Student: What surface does this nanobody cover on its target, a probable Brix domain-containing ribosomal biogenesis protein from Methanosphaera?

Target: MIFTISSNLIITTSRKPSQITRRFAQFLKHYFNATYINRGKTSFNKIKNQVPDESKLVIINETKGNPSSINVYDIGIDSENPLYSLYVNVSLPQEKCNINVDNGNIIVLSKTKSLNEITSRFISFKPEKKVKTNCIIIKDDDREDIIATVSFIDKKGIDTKYKVYIRGFNNN

Starting binder: QLQLVESGGGLVQAGGSMRLSCAASRNVGIVLMGWHRQAPGKQRELVAKIANDKTGYADSVKGRFTISRDNTKNTVYLQMNSLKVEDTAVYYCAASPPLILRDYWGQGTQVTVSS

Structure prediction before any mutation:
């Protein structure tokens, strides 16, 4: 097992999140084997105090009840600003289904040129073999306002139908 | 997939210096990178981390160790000065790329500090 030492990945949301945002956050928690903190009314400063210095903190913000940005912090590097933010639209499946994940193993297949600087160039030149674990597929997208589309595949090769449409990226 | 290869470890006398390198197979310019270490019988602990032009250090190494990055070579360095016997450990490079909310780890390089 070459790449998974348990990460201290903590996911939360904006205050009083919509059901769509909560459902998306719970999906990310499950898919990435993360810890979820129910935001409630808790301030950003209080959330920061709950996060160990070794952890990444992910905050999903919303606009008009829909996830609109994913903000990734390392509190030990910068307690005030995210390392980066993704400006997004998300698509969720109509019904919840069981999603079979291998929490320790996630493979990334990237065919994007638009996000090379932020994807560390996970370009697959030949996606020739069955993937025996979860995989995240990132592809360029021709639609106006969409830079790339992220799909999440479970370990049985089944498309989870959760999608993230990346509209922008900000690196702080 | 992203691969990390550490080098530069070995035997060094207390008070000496050593520089570790971590070569990444991909561009890591906006990636959170770090060094961790694990001494025999102990848990792995953070040593240093870097994201963009910001850095963070464990208290036990502040002022002695410096993390730096050369994006033209896709390499992160750990300069270790004033080494102590308690710095003896396997040192691991780690990377946390954007979009992928998981860490990638190297195989580690042994650093042994003799008295």
């Amino acid at each position: 097992m070459i790449f998974t030492i348990s990460s201290n990945l903590i996911i939360t949301t904006s205050r009083k999140p919509s059901q769509i945002t909560r459902r998306f956050a719970q999906f990310l928690k499950h898919y990435f084997n993360a810890t979820y903190i129910n935001r409630g009314k808790t301030s950003f400063n209080k959330i920061k105090n709950q996060v160990p210095d070794e952890s990444k903190l992910v905050i999903i913000n919303e606009t008009k009840g829909n996830p609109s940005s994913i903000n990734v912090y390392d509190i030990g590097i910068d307690s005030e600003n995210p390392l980066y933010s993704l400006y997004v639209n998300v698509s969720l499946p109509q019904e919840k289904c069981n999603i079979n994940v291998d929490n320790g193993n996630i493979i990334v297949l990237s065919k994007t040129k638009s996000l090379n600087e932020i994807t560390s160039r996970f370009i697959s030149f030949k996606p020739e073999k069955k993937v025996k674990t979860n995989c995240i597929i990132i592809k360029d997208d021709d639609r106006e306002d969409i830079i790339a589309t992220v799909s999440f595949i479970d370990k049985k090769g089944i498309d989870t139908k959760y999608k993230v449409y990346i509209r922008g990226f900000n690196n702080n | 997939q992203l691969q990390l290869v550490e080098s530069g470890g070995g035997l060094v006398q207390a008070g000496g210096s050593m520089r570790l390198s971590c070569a990444a197979s991909r561009n890591v310019g906006i990636v959170l990178m770090g060094w961790h270490r694990q001494a025999p019988g102990k848990q792995r602990e953070l040593v240093a981390k870097i994201a963009n032009d910001k850095t963070g250090y464990a208290d036990s190494v502040k002022g002695r160790f410096t993390i730096s990055r050369d994006n033209t070579k896709n390499t992160v360095y750990l300069q270790m000065n004033s080494l102590k016997v308690e710095d003896t450990a396997v040192y691991y490079c780690a990377a946390s790329p954007p979009l992928i909310l998981r860490d990638y780890w190297g195989q580690g390089t042994q650093v042994t500090v003799s008295s």

Tutor: It covers a hydrophobic patch of strands and helices, bordered by charged residues and loops. All structures and outcomes here are predictions, with no measurements behind them. Numbering runs sequentially along each chain, without an antibody scheme. Each variant is compared with the reference, the best design so far.

Student: Does Asn52 to Arg push affinity up or down?

Tutor: Neither, by prediction, so the reference stays. In CDR2, Asn52 hydrogen-bonds to the backbone of target Asn172. Arginine bonds to and rests against neighbouring Asn171 instead, apparently an even trade.

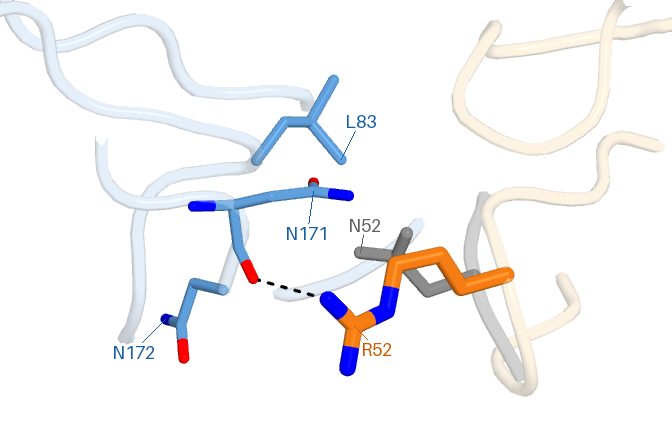
Asn52 to Arg, with the old side chain gray, the new one orange, and target Leu83, Asn171 and Asn172 blue. Only one of the repeated predictions is pictured each time, with dashes for its possible hydrogen bonds; the discussion ignores those that don't recur across predictions.

Student: Does Lys54 to Val with Arg102 to Tyr weaken the interaction?

Tutor: Yes, predicted binding weakens greatly. Lys54 in CDR2 forms a salt bridge with target Asp78, while Arg102 in CDR3 bonds to the backbone of target Phe32. The variant has no reliable pose, and neither mutation can be blamed separately.

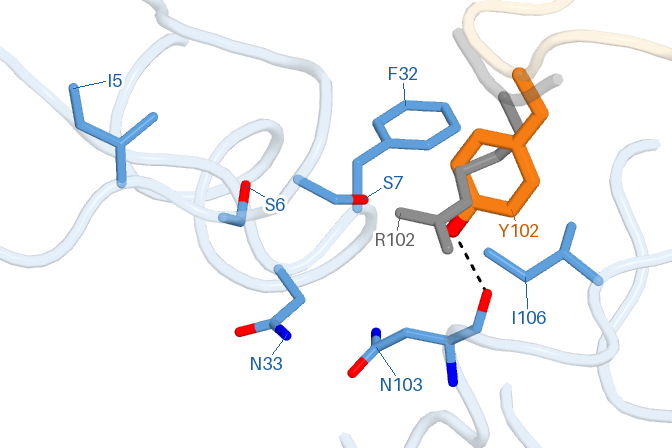
Arg102 to Tyr, with target Phe32, Asn33 and Ile106.

Student: Does Ile50 to Phe with Asn52 to Leu enhance binding?

Tutor: No, it reduces computed binding. In CDR2, Ile50 grazes target Ile77, whereas phenylalanine finds no lasting partner. Leu52 lies against target Asn171 but loses the bond to Asn172. The binder also shifts, exchanging contacts elsewhere, so the cause is hard to assign.

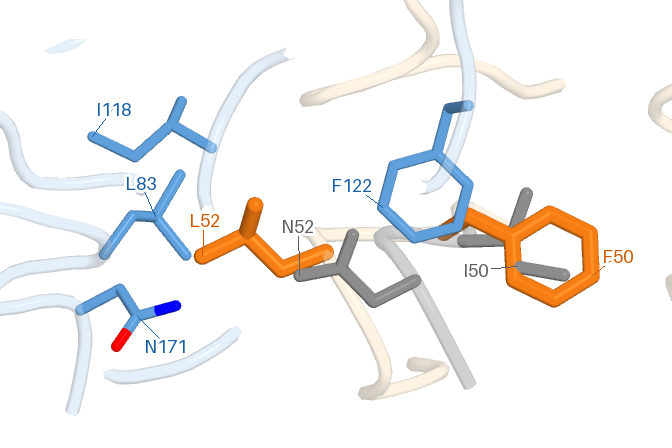
Ile50 to Phe and Asn52 to Leu, with the old binder laid onto the new pose, and target Leu83, Ile118, Phe122 and Asn171.

Student: If we change Lys54 to Glu, does binding suffer?

Tutor: Yes, it is predicted to suffer badly. Lysine lies against target Ile77 and pairs with Asp78; with glutamate, no dependable pose emerges. Placing one negative charge beside another probably turns attraction into repulsion.

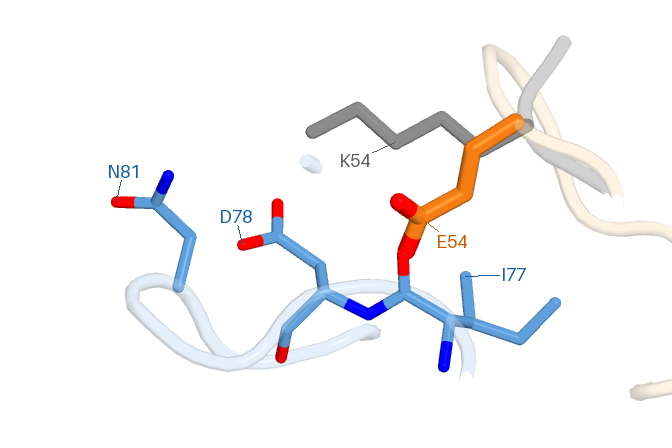
Lys54 to Glu, laid onto the earlier pose, with target Ile77, Asp78 and Asn81.

Student: Would Gly29 to Asn with Leu99 to Ile be a step backward?

Tutor: No, a predicted step forward, and this becomes the reference. Gly29 in CDR1 has no stable contact, but asparagine reaches target Ile118. In CDR3, Ile99 gives up Ile118 while keeping target Leu86, Ile166 and a backbone hydrogen bond to Tyr84. The pose shifts, bringing binder Val31 against target Leu83 and Tyr84. Either mutation could contribute.

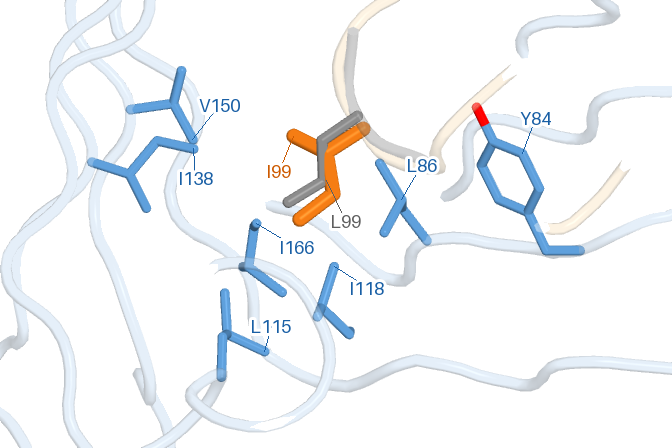
Leu99 to Ile, with target Tyr84, Leu86, Ile118 and Ile166.

Student: Which way does returning Ile99 to Leu, on its own, move affinity?

Tutor: Down, in the prediction, so isoleucine stays. Leucine trades target Ile166 for Leu115 and loses the bond to Tyr84, although binder Leu101 gains one to target Lys56. In this version of the loop, isoleucine may position the backbone better.

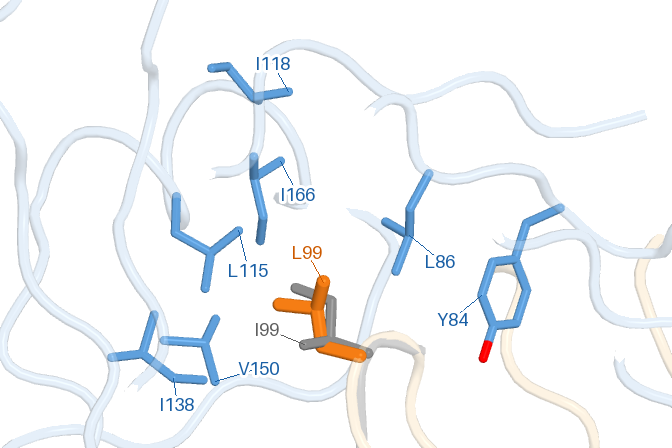
Ile99 to Leu, with target Tyr84, Leu86, Leu115 and Ile166.

Student: Does Arg26 to Ser loosen the interaction?

Tutor: No, modelled binding is essentially unaffected, and the reference stands. Arg26 in CDR1 leans on target Arg121, while serine only brushes Phe122 and Ser124. Binder Ile100 also loses target Phe122, at little apparent cost.

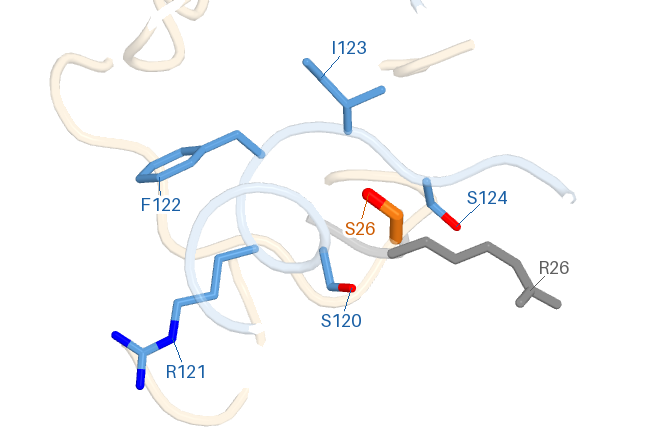
Arg26 to Ser, with target Arg121, Phe122 and Ser124.

Student: Does the Arg26 to Tyr variant enhance binding?

Tutor: No, predicted binding is about the same, so arginine remains. Tyrosine leaves target Arg121 without finding a steady replacement, again suggesting that this contact adds little.

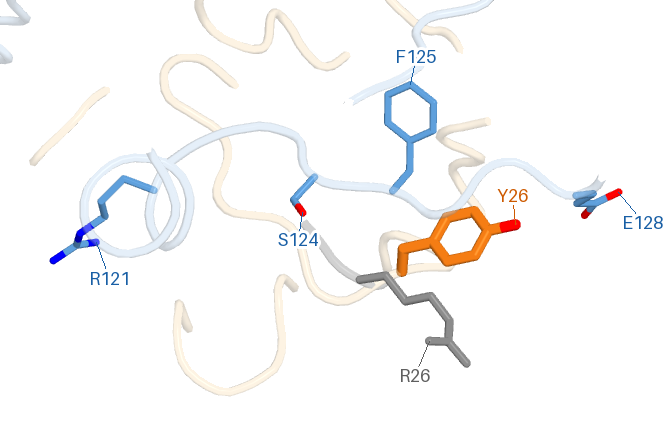
Arg26 to Tyr, with target Arg121, Ser124, Phe125 and Glu128.

Student: If Arg26 to Tyr comes with Ile100 to Gly, does binding suffer?

Tutor: Yes, expected binding falls sharply. Ile100 in CDR3 sits against target Val108 and Phe122, and the variant cannot be placed with confidence. Since Tyr26 alone is tolerated, glycine is the likely cause: it removes a hydrophobic side chain and may loosen the loop.

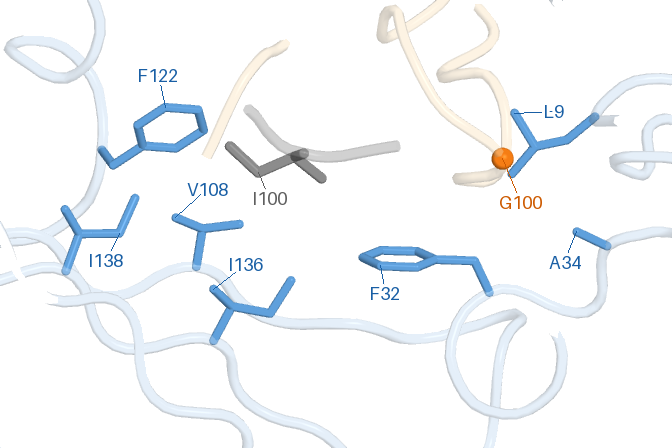
Ile100 to Gly, laid onto the earlier pose, with target Val108, Phe122 and Ile136.

Student: Would Val31 to Arg with Ile99 to Tyr set the binder back?

Tutor: Yes, predicted binding is far worse. Val31 contacts target Leu83 and Tyr84, and Ile99 contacts target Leu86 and Ile166; the variant's pose is uncertain. A charge at the first site or a bulky ring at the second could disrupt hydrophobic packing.

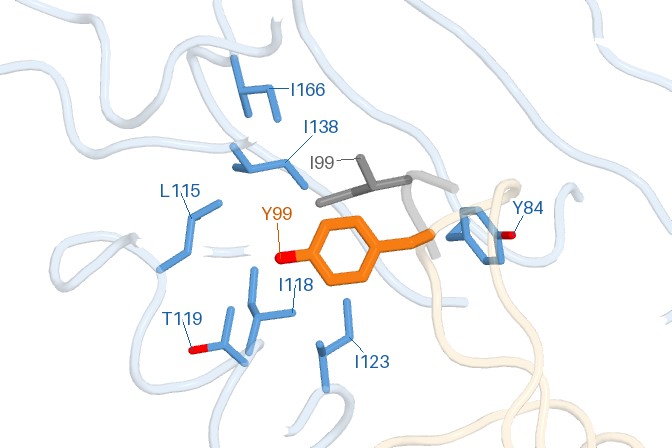
Ile99 to Tyr, with target Tyr84, Ile118, Ile138 and Ile166.

Student: What is your view of Leu101 to Asp: affinity up or down?

Tutor: Far down, as computed. Leu101 in CDR3 nestles against target Phe32 and Val58, while aspartate yields no trustworthy pose. Burying a charge among those nonpolar side chains is probably too costly.

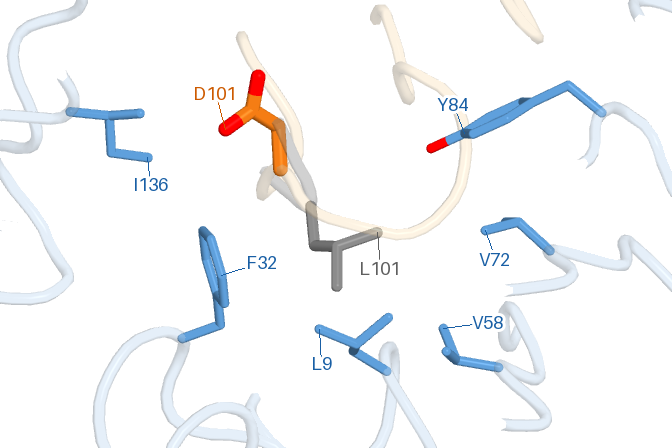
Leu101 to Asp, laid onto the earlier pose, with target Leu9, Phe32 and Val58.

Student: Does Pro98 to Met with Ile99 to Leu weaken the interaction?

Tutor: No, the predicted interaction tightens, and both enter the reference. Pro98 in CDR3 touches target Tyr84, Ile118 and Phe169; methionine drops Ile118 but adds Leu86 and Asn171. Leu99 keeps the backbone bond to target Tyr84 and moves from Leu86 and Ile166 to Ile138 and Val150. Because leucine alone does worse, the flexible methionine probably drives the gain, perhaps by letting its neighbour settle differently.

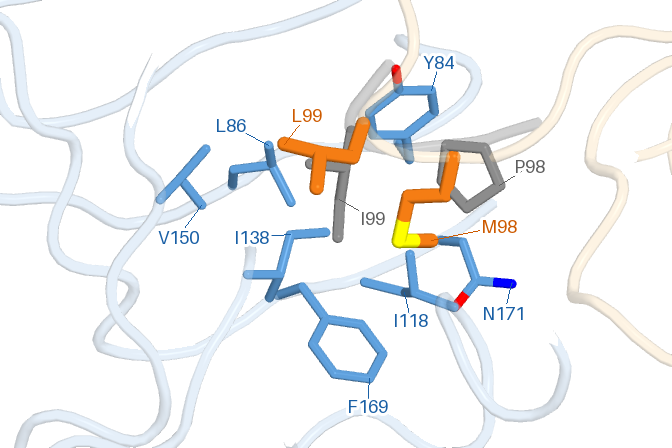
Pro98 to Met and Ile99 to Leu, with target Tyr84, Leu86, Ile138, Val150 and Phe169.

Student: Does Pro97 to Val strengthen binding?

Tutor: Yes, modelled binding improves, making this the reference. Proline only skims target Tyr84, and valine only skims Tyr84 and Ile118, so direct contacts explain little. CDR3 may adjust without the proline ring. Elsewhere, binder Asn29 and Leu32 pick up target Ile118 and Asp74 respectively, and binder Arg102 exchanges target Ile106 for Leu9.

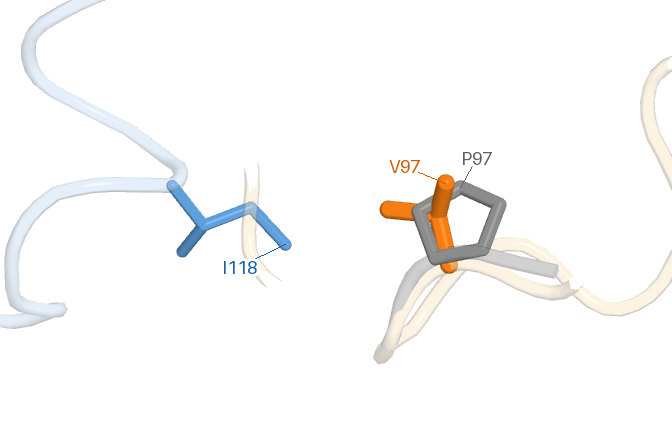
Pro97 to Val, with target Ile118.

Student: With Ile50 to Trp and Leu99 to Val, would binding suffer?

Tutor: No, it is expected to hold steady, and neither is carried forward. Trp50, like isoleucine, hardly reaches target Ile77. Val99 preserves leucine's contacts with target Tyr84, Leu86, Ile138 and Val150, so a smaller branched side chain seems adequate here.

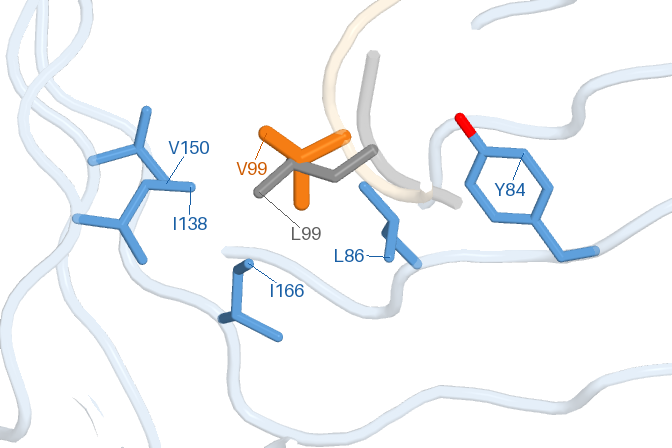
Leu99 to Val, with target Tyr84, Leu86, Ile138 and Val150.

Student: Would Ile100 to Tyr with Asp103 to Asn be a step backward?

Tutor: Yes, a large one in predicted binding. Tyr100 keeps target Val108 and adds Phe32, Ile106 and a bond to the backbone of the target's Asn103. At binder position 103, the salt bridge to target Lys56 becomes a hydrogen bond. The pose shifts, and binder Gln1 loses its bond to target Val108. Added bulk, lost charge or both may outweigh the new contacts.

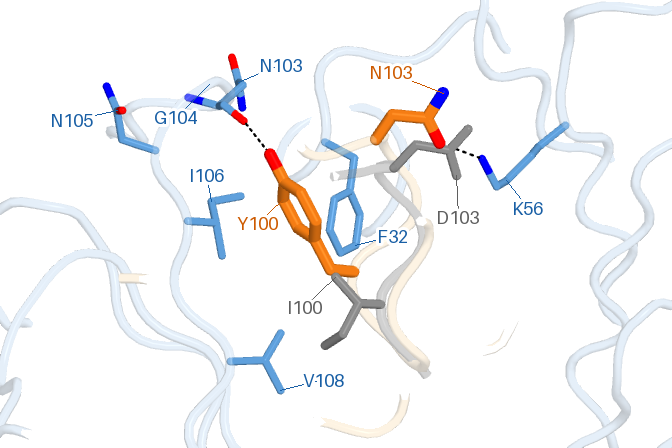
Ile100 to Tyr and Asp103 to Asn, with target Phe32, Lys56, Ile106 and Val108.

Student: Does Leu101 to Ile raise or lower affinity?

Tutor: It lowers predicted affinity greatly. Isoleucine retains target Leu9 and Phe32 but misses Val58, while binder Leu99 loses target Val150 and binder Arg102 loses target Leu9. Hydrophobicity hardly changes, so branching nearer the backbone probably spoils the fit.

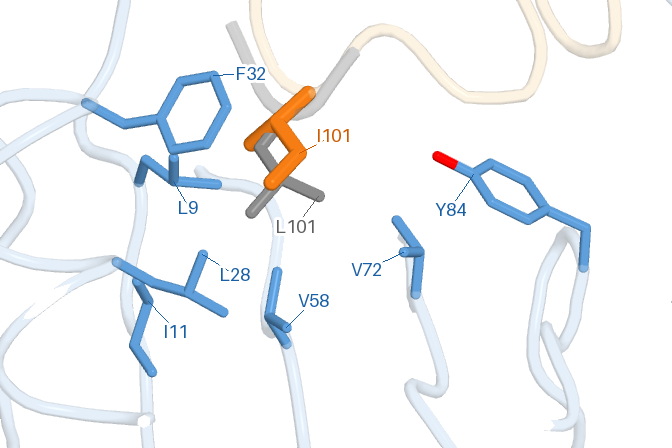
Leu101 to Ile, with target Leu9, Phe32 and Val58.

Student: Does Leu99 to Asn with Arg102 to Ile weaken the interaction?

Tutor: Yes, the computed interaction is much weaker. Asn99 keeps target Leu86 but loses Ile138, Val150 and the bond to Tyr84. Arg102 bonds to the backbones of target Ser7, Phe32 and Asn33; isoleucine instead lies against Phe3 and Ile106 in a shifted pose. Either polarity in a hydrophobic site or the missing hydrogen bonds could be responsible.

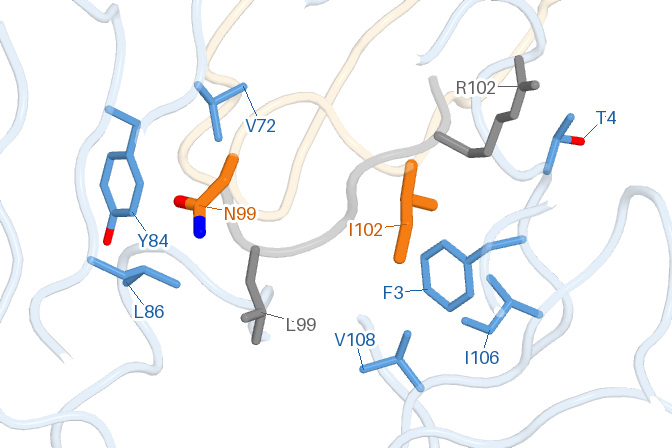
Leu99 to Asn and Arg102 to Ile, with target Phe3, Tyr84, Leu86 and Ile106.

Student: Which design ranks best overall?

Tutor: The one carrying Gly29 to Asn, Pro97 to Val and Pro98 to Met, with position 99 back at leucine. Its predicted binding is far better than the start's, and its interface is modelled with confidence.

Final binder: QLQLVESGGGLVQAGGSMRLSCAASRNVNIVLMGWHRQAPGKQRELVAKIANDKTGYADSVKGRFTISRDNTKNTVYLQMNSLKVEDTAVYYCAASVMLILRDYWGQGTQVTVSS

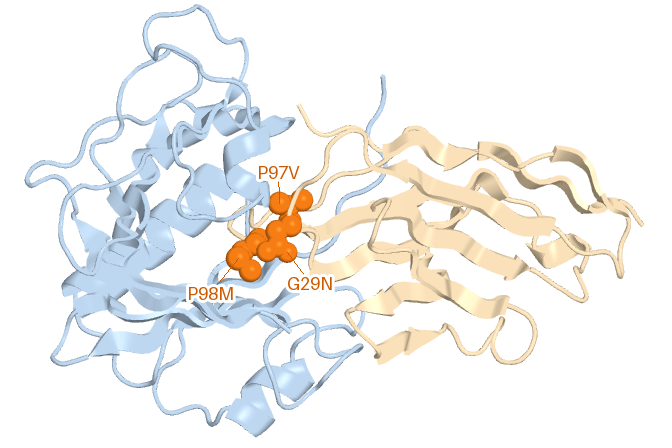
The final complex, with the target pale blue, the binder pale orange and side chains that differ from the start as orange spheres.

Student: So what does this target want from a binder?

Tutor: The predictions favor a well-shaped hydrophobic stretch in CDR3. Met98 covers target Tyr84, Leu86, Ile118 and Phe169, Ile100 meets target Val108, and Leu101 fits target Leu9, Phe32 and Val58. Position 99 suits a branched aliphatic residue whose backbone bonds to target Tyr84, with the best choice depending on its neighbours. Valine is preferred to proline at 97.

Around that core, they favor keeping Lys54 opposite target Asp78, and probably Asp103 opposite target Lys56 and Arg102 bonded to the target backbone, though those two change only in paired mutations. Positions 26 and 52 tolerate the single mutations tried. The predictions argue against an acid at 54 or 101 and even isoleucine at 101. From paired mutations, they also caution against glycine or tyrosine at 100 and asparagine or tyrosine at 99.